Q: A tyrosine on a strand, with an isoleucine beside it and an acidic loop nearby, marks this site on a DUF4258 domain-containing protein from Cyanobacteriota.

The target is: MKTTRYFEEFASRKHPEVDREWIKPVLERPVKTEKQANNRISYWGNVEGAGGRVLRVITLEDGETVHNAYFDRNFFRRQQRGEEPK

The starting nanobody is: EVQLVESGGGVVQPGGSLRLSCAASGFTFSTYRMYWYRQAAGIERELIASILPEGIPYYVDSVKGRFTISRDNSENTMYLQMNSLRAEDTGLYYCASHGEGGPSLSASAMKYWGQGTLVTVSS

The predicted pose of the binder on its target:
Amino acid sequence: MKTTRYFEEFASRKHPEVDREWIKPVLERPVKTEKQANNRISYWGNVEGAGGRVLRVITLEDGETVHNAYFDRNFFRRQQRGEEPK
Amino acid sequence: EVQLVESGGGVVQPGGSLRLSCAASGFTFSTYRMYWYRQAAGIERELIASILPEGIPYYVDSVKGRFTISRDNSENTMYLQMNSLRAEDTGLYYCASHGEGGPSLSASAMKYWGQGTLVTVSS
Repeated sequence: MKTTRYFEEFASRKHPEVDREWIKPVLERPVKTEKQANNRISYWGNVEGAGGRVLRVITLEDGETVHNAYFDRNFFRRQQRGEEPK
Repeated sequence: EVQLVESGGGVVQPGGSLRLSCAASGFTFSTYRMYWYRQAAGIERELIASILPEGIPYYVDSVKGRFTISRDNSENTMYLQMNSLRAEDTGLYYCASHGEGGPSLSASAMKYWGQGTLVTVSS
């Protein structure tokens, strides 16, 4: 798994609850994928090991170098209301 | 059985254009990331471009602005439009896909490969 320096030095401190083993399954089988205005790619996926919560993984433009990962509560709420895919 | 079959290679003058196709079968094409690689003589295969299931492209710097990757999920086909071709673009062009284990741009992570289509840029 390729990562940015920001992810290794900053994201792990800010989101200590995220297990890195959860990232690869989300990149492989996301429920939603979106290119951001800054050309980074966002992936959303439900994490069985975290009670089905939605992990958002953000990569660089290459779609593979992980920059950030955190639980997206707003996406999860919208998903529960049928406003996002499952 | 997964099959990837490239076509559209040929001989072209510098500055010319070619359109490559990759016909896929034996898997759910619409859910897989797809990749174009090329191999020049004496060099390892190098990534050129990739495309997500949703159609989001990525290009290496050496082809950015000259090549366009696209896909038609209803036809299980990926394309590479190559414009402003240069002698250094000469090589065997492969389509590829990874298997289980998540996304990677490394050639060693690709599970499925086509046989390649030859592109020769020569004056």

How are its variants compared?

A: Each round changes the baseline, the best design so far. All structures and outcomes are computed, with nothing measured at the bench. Numbering runs sequentially along each chain and follows no antibody scheme.

Q: How does R33H+G99E fare?

A: It ranks worse. In CDR1, binder Arg33 lies against target Tyr43 and hydrogen-bonds to it and to the target's Gly63 backbone, while Gly99 in CDR3 has no lasting contact. The variant cannot be placed reliably. Histidine may lack arginine's reach, though either change could be responsible.

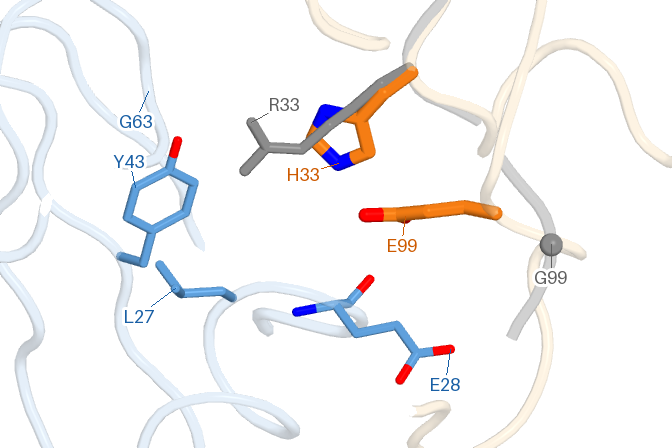
R33H+G99E is overlaid on the earlier pose, with old side chains gray, new ones orange and target Leu27, Glu28, Tyr43 and Gly63 blue. In every panel, a dashed line is a polar contact in that particular model; the text goes by what most predictions agree on, which may be fewer bonds.

Q: What about T31E+Y32N in CDR1?

A: This also ranks worse, and the binding pose is uncertain. Neither original residue touches the target consistently, so the contacts offer no explanation.

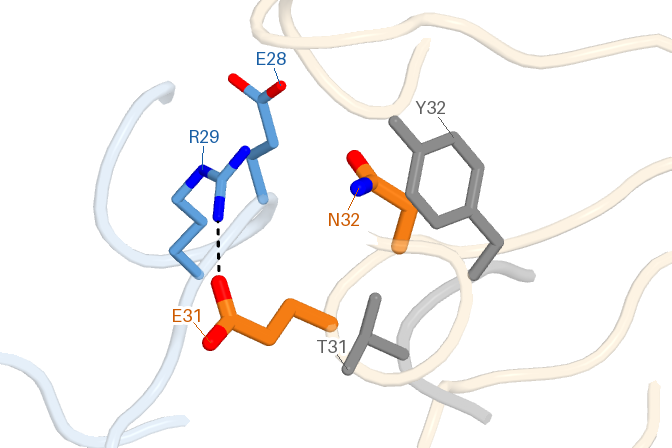
T31E+Y32N is shown with target Glu28 and Arg29.

Q: And T31E alone?

A: Worse again, with no dependable pose. Replacing threonine with a longer, charged side chain is enough to hurt this baseline, although no steady contact of Thr31 is at stake.

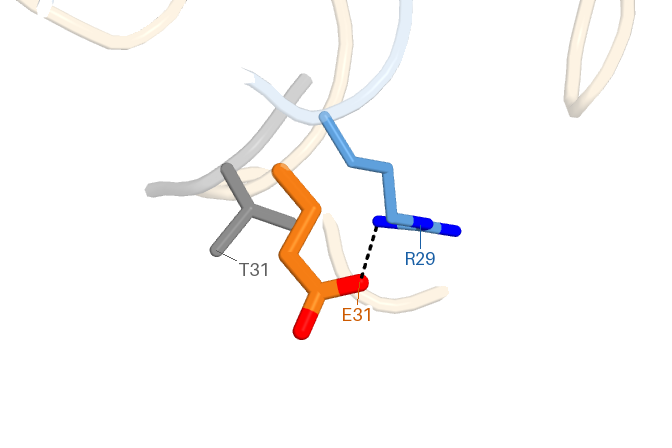
T31E appears with target Arg29.

Q: What does L52V+G102R do?

A: The pair ranks worse. Leu52 in CDR2 grazes target Thr33, Ile41 and Tyr43, and Gly102 in CDR3 brushes target Lys24 and Glu28. The new contacts are unresolved; valine may be too short, or arginine too bulky.

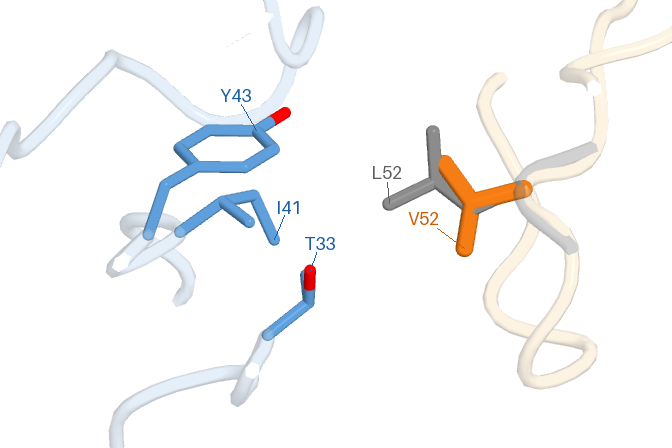
L52V is overlaid on the earlier pose beside target Thr33, Ile41 and Tyr43.

Q: How about E54Y in CDR2?

A: Tyrosine ranks worse. Binder Glu54 rests against target Thr33 and hydrogen-bonds to it. A large ring may fit poorly there, but the variant's placement is too uncertain to tell.

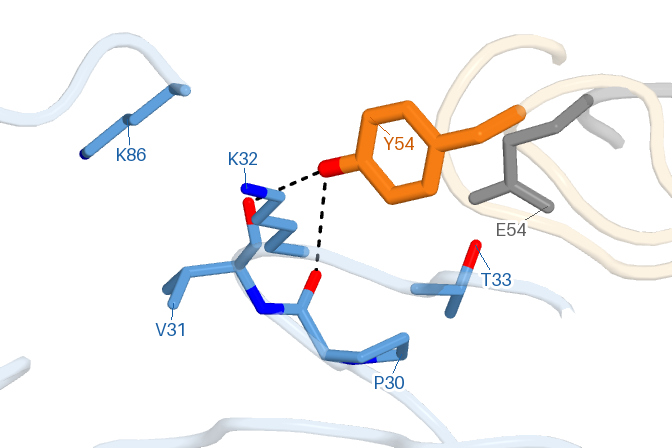
E54Y is shown with target Pro30, Val31, Lys32, Thr33 and Lys86.

Q: Where does R33K+L52Y land?

A: It ranks worse and has no reliable pose. Lysine keeps the charge but may not reproduce arginine's hydrogen bonds to target Tyr43 and Gly63. Tyrosine could also crowd the strands that binder Leu52 only skims.

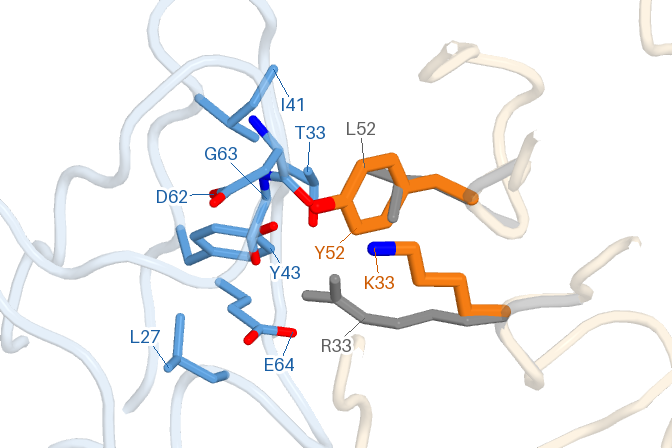
R33K+L52Y is overlaid on the earlier pose near target Thr33, Ile41, Tyr43 and Gly63.

Q: And R33H+S104H?

A: The ranking is worse, so the start remains the baseline. The hydrogen-bonding arginine is again removed, along with CDR3's Ser104, which lightly touches target Glu64. Neither histidine can be located with confidence, and their effects cannot be separated.

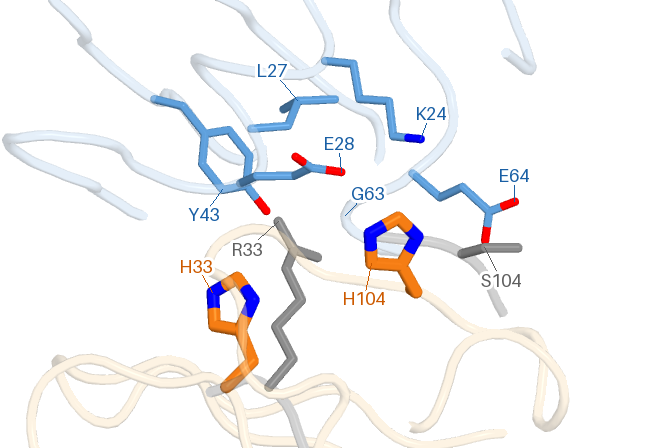
R33H+S104H appears with target Leu27, Glu28, Tyr43, Gly63 and Glu64.

Q: What happens with E54A+G102S?

A: This ranks better and becomes the baseline. Ala54 gives up the hydrogen bond to target Thr33, while Ser102 settles against target Lys24. Binder Leu52 now packs against target Ile41, and binder Ile56 against target Glu34, although Arg33 loses its packing with target Tyr43. The smaller alanine may let CDR2's hydrophobic residues sit closer to the strands.

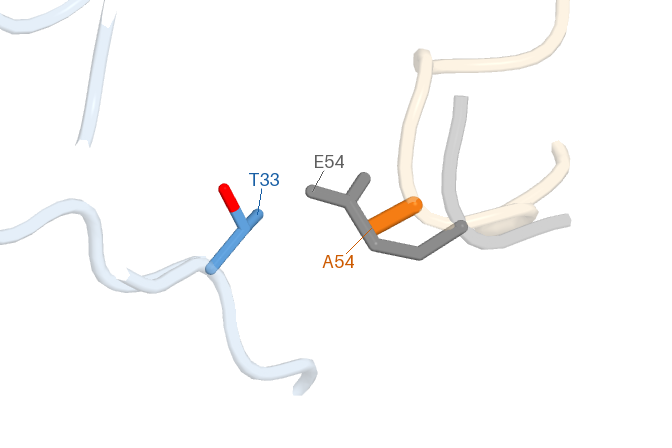
E54A is shown beside target Thr33.

Q: What if A54E restores the glutamate?

A: It ranks worse. The bond to target Thr33 returns, as does binder Arg33's packing with target Tyr43, but Leu52 and Ile56 lose their packing with target Ile41, and Ile56 with target Glu34. Since Ser102 stays, this isolates a preference for Ala54, and suggests that the neighbors' packing outweighs the hydrogen bond.

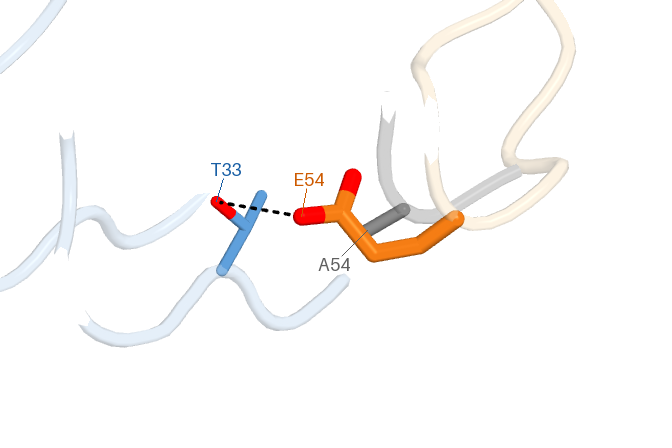
A54E is shown beside target Thr33.

Q: How does T31H+L105Y compare?

A: Far worse, with no trustworthy pose. Thr31 only brushes target Glu28, whereas Leu105 in CDR3 lies against target Glu64 and bonds to it through the backbone. An aromatic ring might disturb that arrangement, but the histidine could contribute too.

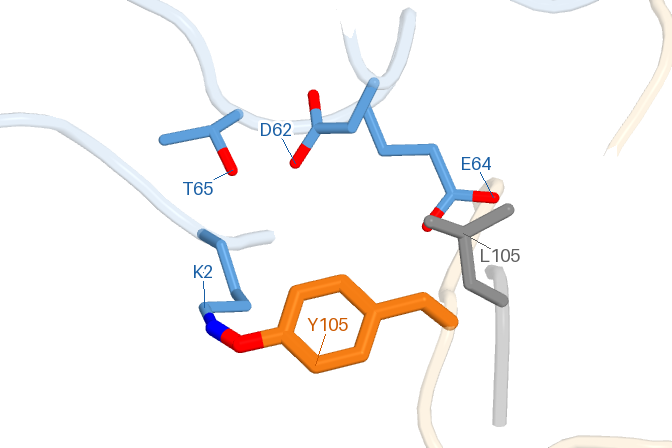
L105Y appears with target Lys2, Asp62, Glu64 and Thr65.

Q: And G101R+L105E, both in CDR3?

A: That too ranks far worse, and its placement is unresolved. Gly101 makes a backbone hydrogen bond to target Glu28, which may depend on glycine's flexibility. Glutamate at 105 would bring negative charge toward target Asp62 and Glu64, so repulsion is also plausible.

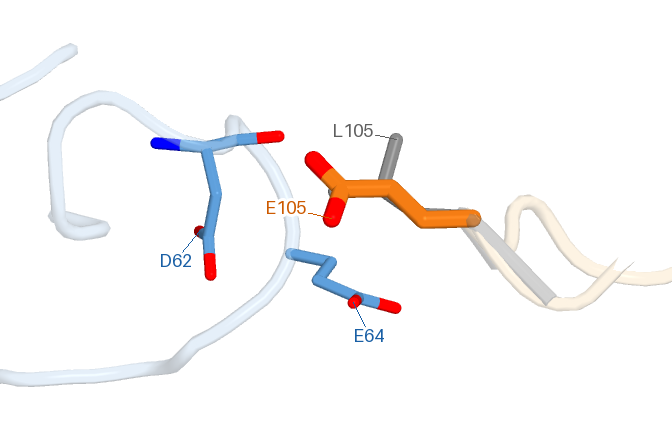
L105E is overlaid on the earlier pose beside target Asp62 and Glu64.

Q: What does S104G do?

A: It ranks far worse, leaving no dependable pose. Ser104's slight contact with target Glu64 does not explain so large a drop. Glycine may loosen the loop too much.

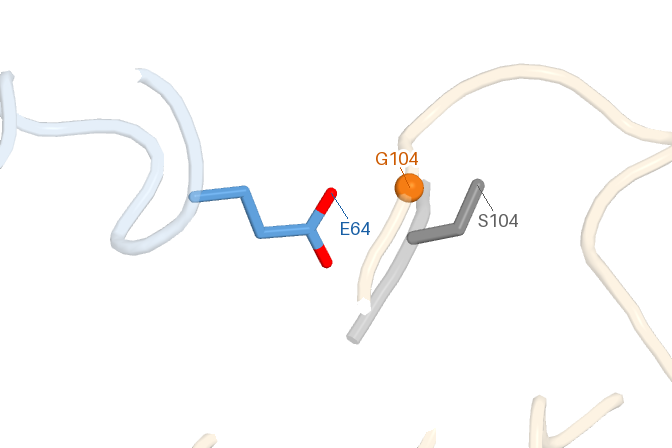
S104G is shown with target Glu64.

Q: How about P57S in CDR2?

A: Serine ranks far worse and leaves the pose uncertain. Pro57 hardly reaches target Lys35, so its role may be structural: its ring restricts the backbone and could position binder Ile56 and Tyr58.

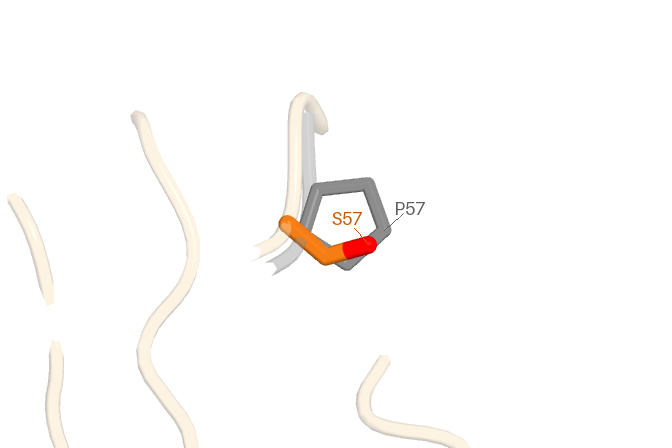
P57S is overlaid on the earlier pose, with no target residue close enough to draw.

Q: And P103V in CDR3?

A: This ranks far better and is carried forward. Pro103 packs against target Leu27, whereas valine covers both Leu27 and Glu28 on that helix. Binder Gly101 gains a backbone hydrogen bond to target Lys24, while Ser102 stops packing there. A branched hydrophobic side chain on a freer backbone probably suits the helix.

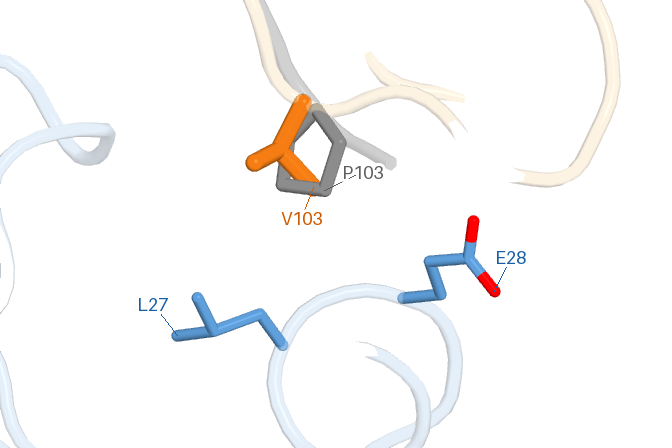
P103V appears with target Leu27 and Glu28.

Q: What comes of S102K?

A: A worse ranking. Ser102 skims target Glu28, but lysine finds no steady partner despite its opposite charge. Gly101 loses its bond to target Lys24, Val103 loses its packing with target Leu27, and binder Glu100 comes near the like-charged target Glu28. The loop seems to shift unfavorably.

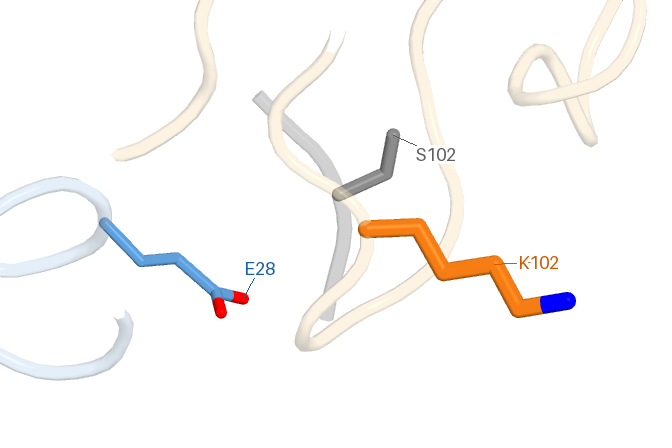
S102K is shown with target Glu28.

Q: Where does A54N+L105R stand?

A: It ranks about the same, so the baseline stays. Asn54 packs against target Thr33, which alanine only grazes, and bonds to its backbone. Arg105 keeps leucine's packing with target Asp62 and Glu64 and forms salt bridges to both, but lacks the backbone hydrogen bond and approaches the positive target Lys2. Gains and costs may cancel.

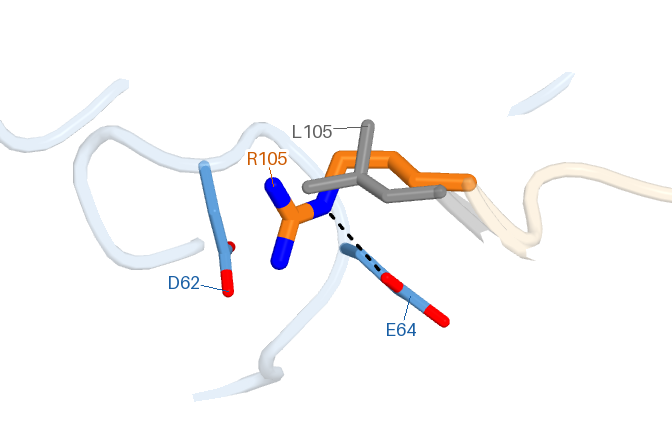
L105R appears with target Asp62 and Glu64.

Q: How does T31E+S102G fare?

A: It ranks better and becomes the baseline. Both positions only brush target Glu28 before and after, and binder Gly101 loses its backbone bonds to target Lys24 and Glu28, so the contacts do not explain the gain. T31E alone ranks worse in the starting design; here, neither change can be credited separately.

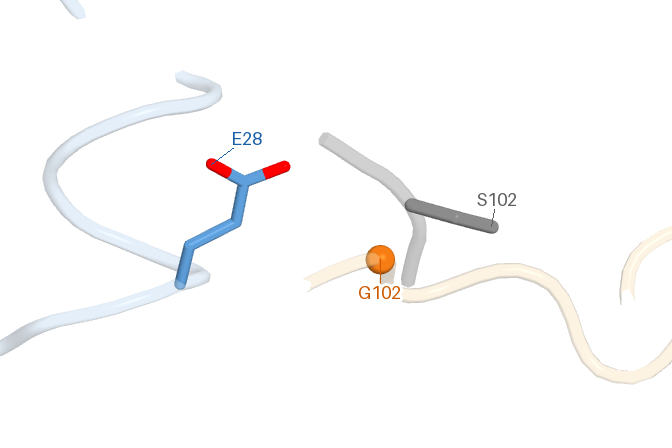
S102G is shown with target Glu28.

Q: Which design is best overall?

A: The one carrying T31E+E54A+P103V, with glycine back at 102. It ranks far better than the start, and its interface is predicted with confidence.

Its sequence is: EVQLVESGGGVVQPGGSLRLSCAASGFTFSEYRMYWYRQAAGIERELIASILPAGIPYYVDSVKGRFTISRDNSENTMYLQMNSLRAEDTGLYYCASHGEGGVSLSASAMKYWGQGTLVTVSS

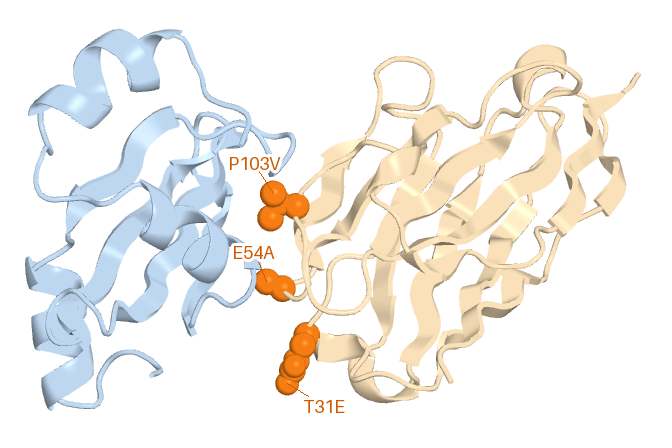
The final complex shows the target in pale blue and the binder in pale orange, with side chains that differ from the start as orange spheres.

Q: What does this target want from a binder?

A: The predictions favor aliphatic side chains against its strands and helix. Binder Leu52 meets target Ile41 and Tyr43, Ile56 spans target Thr33, Glu34, Lys35 and Ile41, and Val103 rests on target Leu27. A small alanine at 54 appears to help the strand packing.

Around the acidic loop, they favor mixed polar contacts and packing. Binder Arg33 hydrogen-bonds to the backbones of target Leu27 and Gly63, Tyr58 lies against target Glu61 and Asp62, and framework Lys64 forms a salt bridge with target Glu61. Ser104 and the Leu105 backbone bond to target Glu64, with the leucine side chain covering target Asp62 and Glu64.

The predictions disfavor glutamate or tyrosine at binder position 54, serine at 57, lysine at 102 and glycine at 104. Replacing Arg33 or Leu52, or putting tyrosine or glutamate at 105, also looks risky, though that evidence comes only from paired changes.